# Side-chain swaps in a minibinder against TsaE

The target was the tRNA threonylcarbamoyladenosine biosynthesis protein TsaE from Epsilonproteobacteria: MEAPLEGLMSVAEQMKEIFPDDAVIFLRGNLAAGKTTLTKALAKVKGCSDEVTSPTFSIQQIYDNGLYHYDLYQCPNEKFMAMGLLESLEEPGWHLIEWGDEALENLLRMHGFYVAVVEITPKEGKRQYKVTTDA

The starting design was a 90-residue minibinder: SQEQIVATVQRLKVQQREVGVSDPEFNRLIGRLERGEDLSAAEIARLGAAVERAAAQADRSTAPTEERKAMIVDLGLALYLARRALRARQ

The two are predicted to dock like this:
Amino acid sequence: MEAPLEGLMSVAEQMKEIFPDDAVIFLRGNLAAGKTTLTKALAKVKGCSDEVTSPTFSIQQIYDNGLYHYDLYQCPNEKFMAMGLLESLEEPGWHLIEWGDEALENLLRMHGFYVAVVEITPKEGKRQYKVTTDA
Amino acid sequence: SQEQIVATVQRLKVQQREVGVSDPEFNRLIGRLERGEDLSAAEIARLGAAVERAAAQADRSTAPTEERKAMIVDLGLALYLARRALRARQ
Repeated sequence: MEAPLEGLMSVAEQMKEIFPDDAVIFLRGNLAAGKTTLTKALAKVKGCSDEVTSPTFSIQQIYDNGLYHYDLYQCPNEKFMAMGLLESLEEPGWHLIEWGDEALENLLRMHGFYVAVVEITPKEGKRQYKVTTDA
Repeated sequence: SQEQIVATVQRLKVQQREVGVSDPEFNRLIGRLERGEDLSAAEIARLGAAVERAAAQADRSTAPTEERKAMIVDLGLALYLARRALRARQ
């Protein structure tokens, strides 16, 4: 399913209605500041109390209330596997993945994970959010 | 699932030939996994050690980089699937 979403809190509330309780969510697009603001909004609708920061150098951040945030910029798929992160994805909740490639996305779909993709693009001074879910 | 295990092990057999990696204990353990045999926690720990050895061999191989990386991913996947099967058995 595909839906262009505008407005940050409206986006996060709609995603909460779309996503199951357990999901792996790939964040894509050229996002400068957009990833952090979306992640903060998703944390808010999820009811998380922890402060959201980028996990770029730590690879994984675990927040309360079932929110997990991954930055795979320096984590190729062989390293992802060696760190045991597939087992982390089995934990209940939402797993937000930045810089995950299509090979990882396909591997997860083939092995029973619910996968959604959020693509963020610029649109007339705002951001458009395209959500693609498992069909 | 057992189908996912079989598919992964079959890819690894091809990759072992193409990348030039062989480890006797790894071969025995993935053969048992492919046949649907239940590995104990101790046997999965040995599989983990064998996976580390095989990954190190793949990393040092003269095979093309993409083939080496694909094998290392599948090594990790095999270990993950074995652990998942154990958790399902309790």

The site was a largely helical surface of the target, where acidic Glu78, Glu87 and Glu90 lay alongside Met81, Leu86, Met110, His111 and Phe113. The binder met it with its fourth helix, which held every swapped position except Gln4, in the first helix. All structures and binding effects here were computed, not measured, and may be mistaken.

Each candidate was made from the running best, initially the starting design, and compared with it.

## 1. Lys69Glu

Binder Lys69, which rested against target Glu78, became glutamate. The result was a predicted loss, and the swap was dropped. Glu69 still touched that residue, but now set two negative charges close together, which probably repelled.

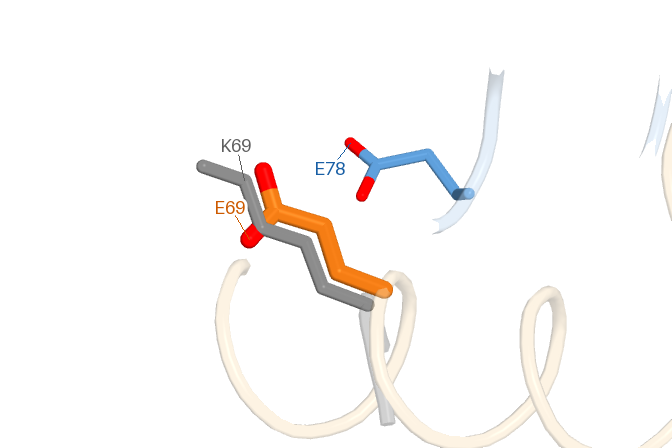
Lys69Glu beside target Glu78, with the old side chain gray, the new one orange and target residues blue. In every panel, a dashed line is a polar contact in that particular model; the description keeps to bonds found in a majority of the models.

## 2. Arg83Tyr

Tyrosine replaced binder Arg83, the salt-bridge partner of target Glu87. The modelled interface deteriorated sharply, and the binder could not be placed reliably. A neutral ring presumably could not substitute for a positive charge at this acidic patch.

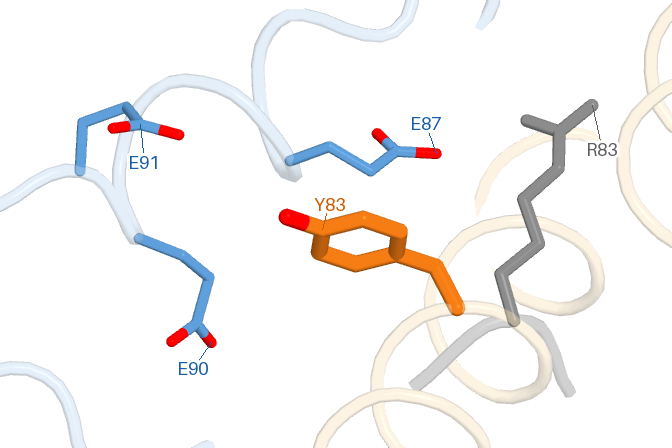
Arg83Tyr with target Glu87, Glu90 and Glu91.

## 3. Gln4Ala and Arg87Glu

Binder Gln4 hydrogen-bonded to the backbone of target Met110 and touched His111, while binder Arg87 formed a salt bridge with target Glu90. Changed to alanine and glutamate respectively, they gave a candidate that scored far below the running best. Its binding position was uncertain. Either the missing amide or the reversed charge could have been responsible.

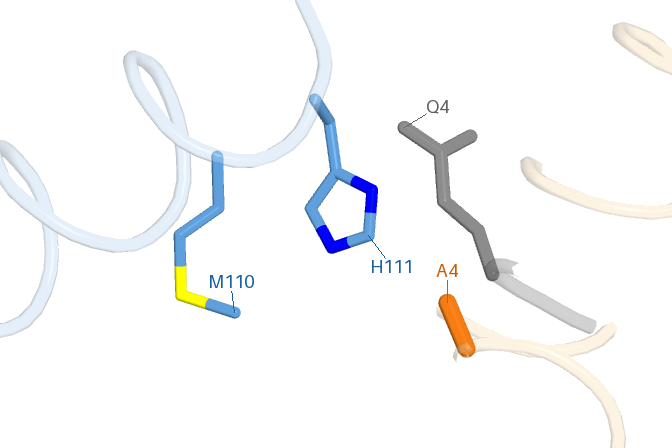
Gln4Ala with target Met110 and His111.

## 4. Arg84Tyr

Binder Arg84 donated a hydrogen bond to the backbone of target His111. Tyrosine in its place was predicted to be strongly deleterious. The ring only grazed target Glu90, and the vanished backbone bond was a likely cause.

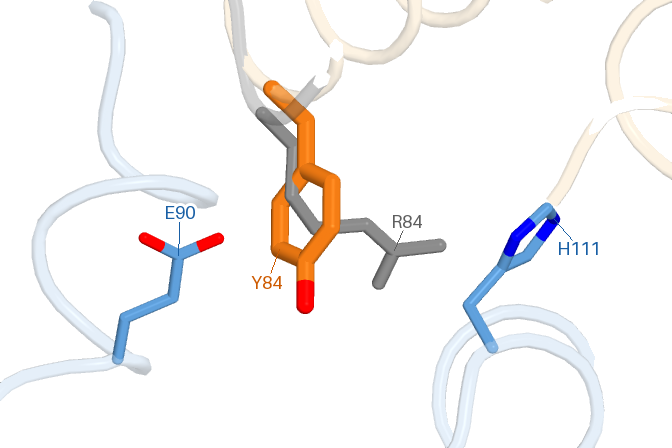
Arg84Tyr with target Glu90 and His111.

## 5. Leu77Glu

Glutamate took the place of binder Leu77, which lay against target Met81 and His111. The modelled interaction got weaker. Glu77 hydrogen-bonded to His111 but left Met81; binder Tyr80 also gained contact with His111, while Gln4 lost it. The new bond probably did not repay the cost of putting a charge in nonpolar surroundings.

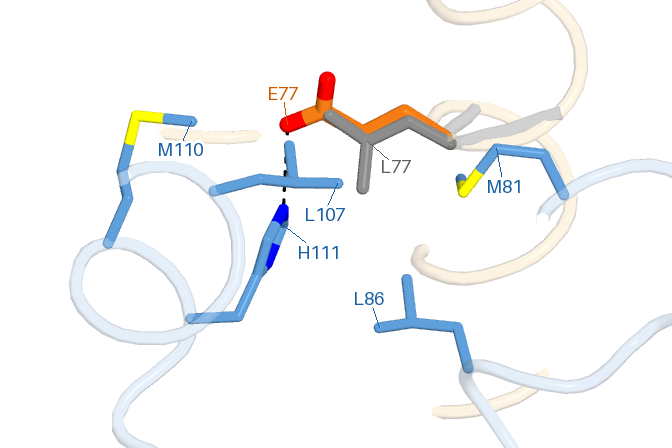
Leu77Glu among target Met81, Leu86, Leu107, Met110 and His111.

## 6. Tyr80Leu

Binder Tyr80 nestled against target Leu86, Glu87, Glu90 and Phe113, and hydrogen-bonded to Glu90. Swapping it for leucine brought a large predicted loss, with no dependable binding arrangement. Leucine is hydrophobic, but lacks both the broad ring and the hydrogen-bond donor that this spot may need.

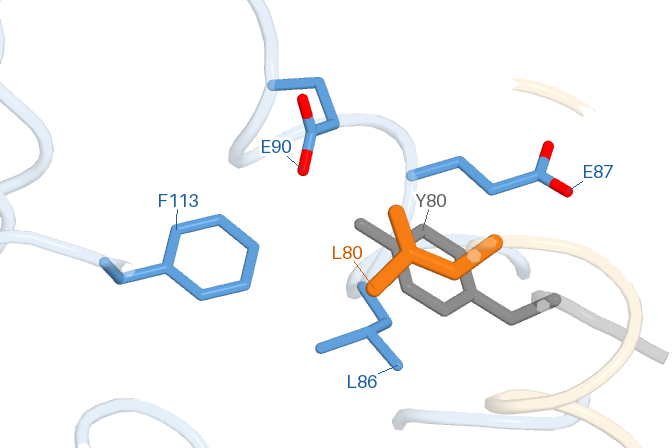
Tyr80Leu with target Leu86, Glu87, Glu90 and Phe113.

## 7. Tyr80Ile

The same tyrosine, with its packing and its bond to target Glu90, next became isoleucine. This candidate scored far below the running best, and its placement was again unresolved. A differently branched aliphatic chain apparently supplied no more of what the ring had offered.

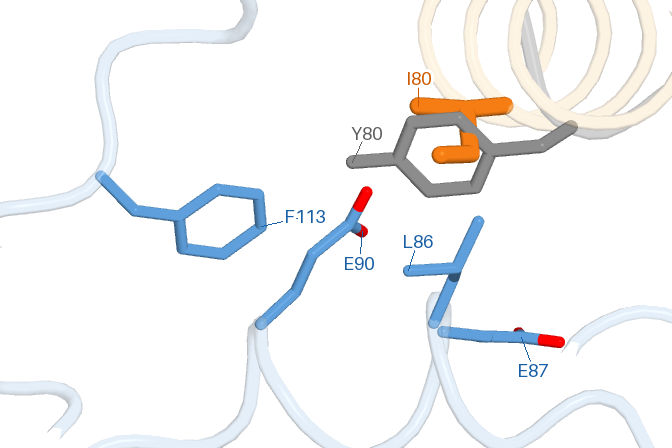
Tyr80Ile with target Leu86, Glu87, Glu90 and Phe113.

## 8. Arg84Val and Arg87Lys

Valine replaced binder Arg84, which bonded to the backbone of target His111, and lysine replaced binder Arg87, which paired with target Glu90. The modelled interface deteriorated greatly. Lys87 kept the salt bridge, whereas Val84 lost the backbone bond and only brushed Glu90. This candidate alone could not separate the two effects.

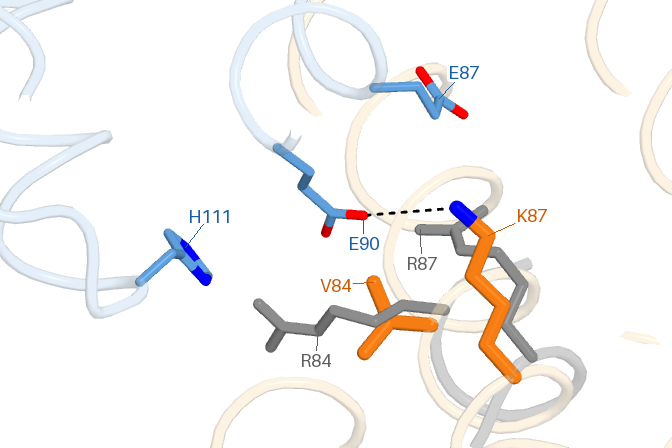
Arg84Val and Arg87Lys with target Glu87, Glu90 and His111.

## 9. Arg87Lys

Here only binder Arg87, the partner of target Glu90, became lysine. The modelled interaction got much weaker, so this swap could have sufficed for the previous loss. The salt bridge survived, leaving the result unexplained by contacts, although arginine's longer reach and broader charged group might have mattered.

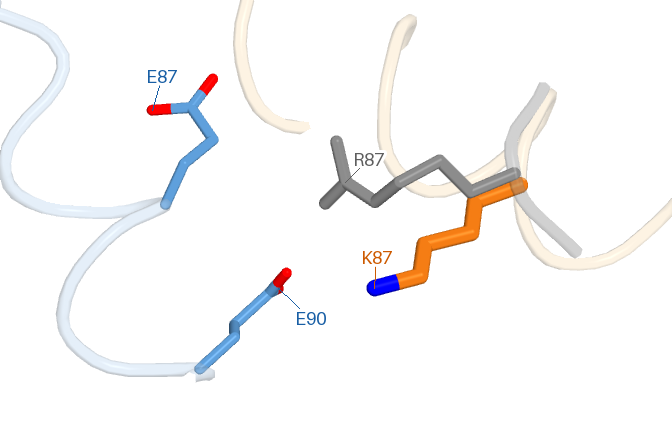
Arg87Lys with target Glu87 and Glu90.

## 10. Arg87Ala

Binder Arg87, bridged to target Glu90, was cut back to alanine. A large predicted loss followed. Ala87 made no lasting contact with the target. Binder Arg84 picked up a salt bridge to Glu90, but this apparently could not replace the original pairing.

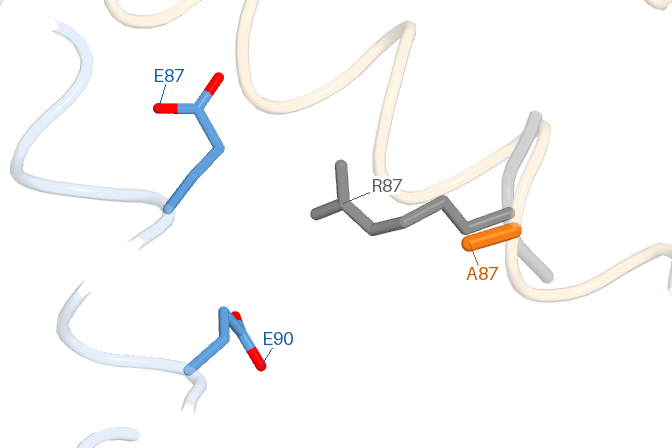
Arg87Ala with target Glu87 and Glu90.

## 11. Leu77Ile

Binder Leu77, in contact with target Met81 and His111, became its isomer isoleucine. The swap was predicted to be highly deleterious. Ile77 touched target Leu107 instead of either former partner, suggesting that shape mattered here as well as hydrophobicity.

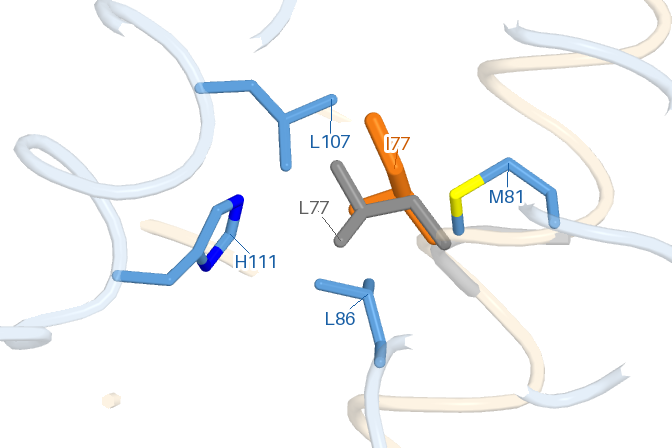
Leu77Ile with target Met81, Leu86, Leu107 and His111.

## 12. Val73Leu

Binder Val73 sat against target Asn77, Glu78 and Met81. With leucine there, the design scored far below the running best. Leu73 kept Met81 and reached target Leu107 but lost the other two, and binder Leu81 parted from target His111. The longer side chain may have nudged the helix out of position.

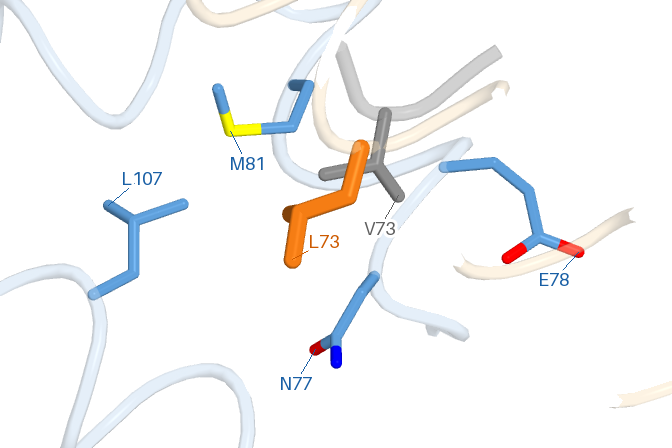
Val73Leu with target Asn77, Glu78, Met81 and Leu107.

## 13. Tyr80Asp and Arg87Gln

Binder Tyr80 and Arg87, both bonded to target Glu90, became aspartate and glutamine. The predicted loss was large, and no trustworthy complex emerged. Together the swaps removed a ring and a positive charge and brought an acid to an acidic patch; any of these might have contributed.

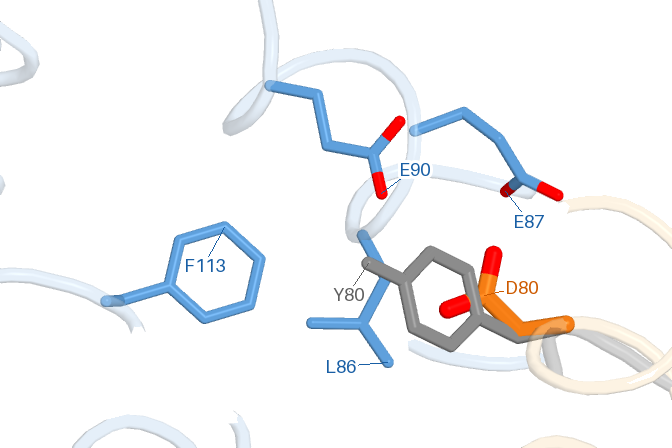
Tyr80Asp, with the variant laid onto the earlier design's pose, beside target Leu86, Glu87, Glu90 and Phe113.

## 14. Val73Ile and Tyr80Arg

Isoleucine replaced binder Val73, next to target Asn77, Glu78 and Met81, and arginine replaced binder Tyr80, next to target Leu86, Glu87, Glu90 and Phe113. The modelled interface deteriorated severely, leaving the binder's position in doubt. Arginine's charge might have suited the glutamates, but lost ring packing or extra bulk at position 73 may have outweighed it. The starting design was still the running best.

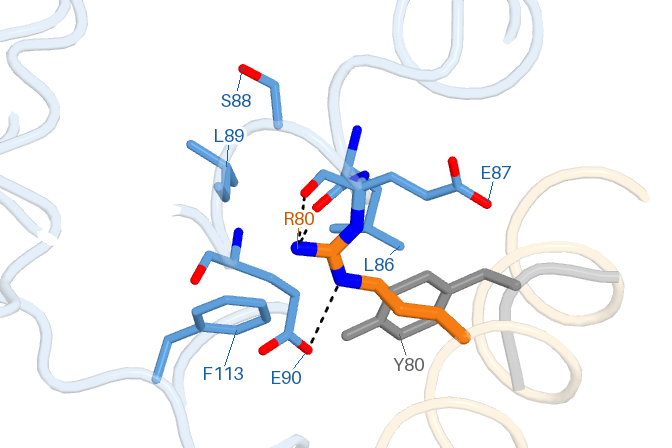
Tyr80Arg with target residues including Leu86, Glu87, Glu90 and Phe113.

## 15. Gln4Asn and Tyr80Trp

Binder Gln4, bonded to the backbone of target Met110, became asparagine, and binder Tyr80, bonded to target Glu90 beside Leu86 and Phe113, became tryptophan. The pair produced a predicted gain, and this candidate became the running best.

Asn4 preserved glutamine's contacts. Trp80 kept all of tyrosine's, including the hydrogen bond, and added target His111. Binder Leu77 also reached target Leu107, and binder Arg87 gained a salt bridge to target Glu87. A larger ring that still donates a hydrogen bond was a plausible explanation, but neither swap was tested alone.

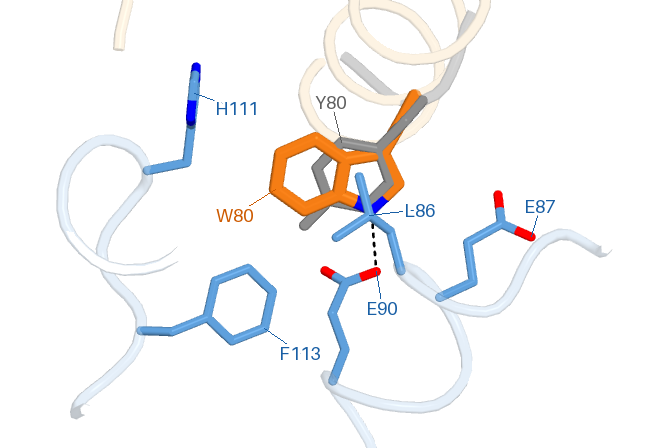
Tyr80Trp with target Leu86, Glu87, Glu90, His111 and Phe113.

## 16. Gly76Tyr

Binder Gly76, which scarcely reached target Met81, became tyrosine. The modelled interaction got stronger, and the swap joined Asn4 and Trp80 in the running best. Tyr76 lay against target Met81 and Ala82, although binder Arg87 lost its extra bridge to target Glu87. The ring probably covered nonpolar surface left exposed, and replacing glycine may also have steadied the helix.

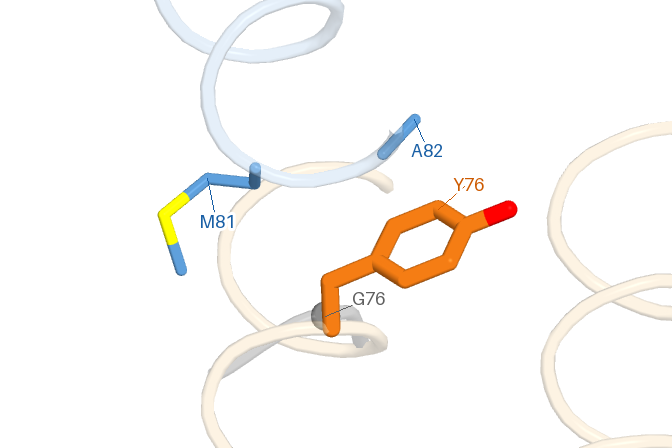
Gly76Tyr with target Met81 and Ala82.

## 17. Leu77Ile and Arg83Lys

Binder Leu77, now touching target Met81, Leu107 and His111, became isoleucine, while binder Arg83, paired with target Glu87, became lysine. The candidate scored below the running best and was set aside. Lys83 retained the salt bridge, but Ile77 lost His111. That echoed candidate 11, though lysine may have shared responsibility.

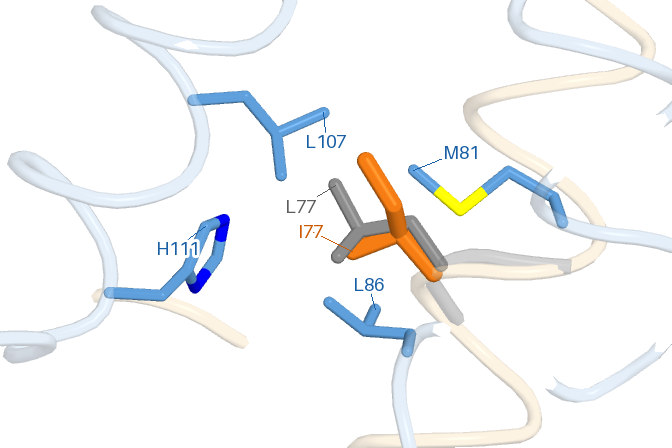
Leu77Ile with target Met81, Leu86, Leu107 and His111.

## The resulting design

Candidate 16, carrying Gln4Asn, Gly76Tyr and Tyr80Trp, was the best overall. It scored far above the starting design, and its interface was predicted with confidence.

Its sequence was: SQENIVATVQRLKVQQREVGVSDPEFNRLIGRLERGEDLSAAEIARLGAAVERAAAQADRSTAPTEERKAMIVDLYLALWLARRALRARQ

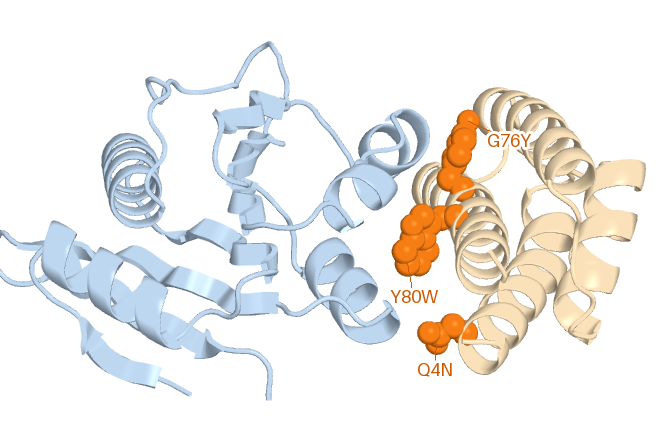
The final complex, with the target pale blue, the binder pale orange and side chains that differ from the start as orange spheres.

## What the predictions favored

The predictions favored a helix with a closely fitted nonpolar center. Binder position 80 suited a large aromatic hydrogen-bond donor, covering target Leu86 and Phe113 while bonding to Glu90. Tyrosine at binder position 76 added packing on target Met81 and Ala82. Nearby, valine at 73 and leucine at 77 fitted best among the residues tried.

Around this center, the predictions favored positive binder side chains: Lys69 beside target Glu78, Arg83 paired with target Glu87, and Arg87 paired with target Glu90. Binder Arg84 bonded to the backbone of target His111, and an amide at position 4 to that of target Met110, though the amide's value was never isolated.

The changes to avoid, on these predictions, were acids facing the target's glutamates or its nonpolar patch, aliphatic side chains at position 80, and tyrosine in place of Arg83 or Arg84. Even the conservative swaps Val73Leu, Leu77Ile and Arg87Lys brought large predicted losses, suggesting that this surface needs the right shape as well as the right chemistry.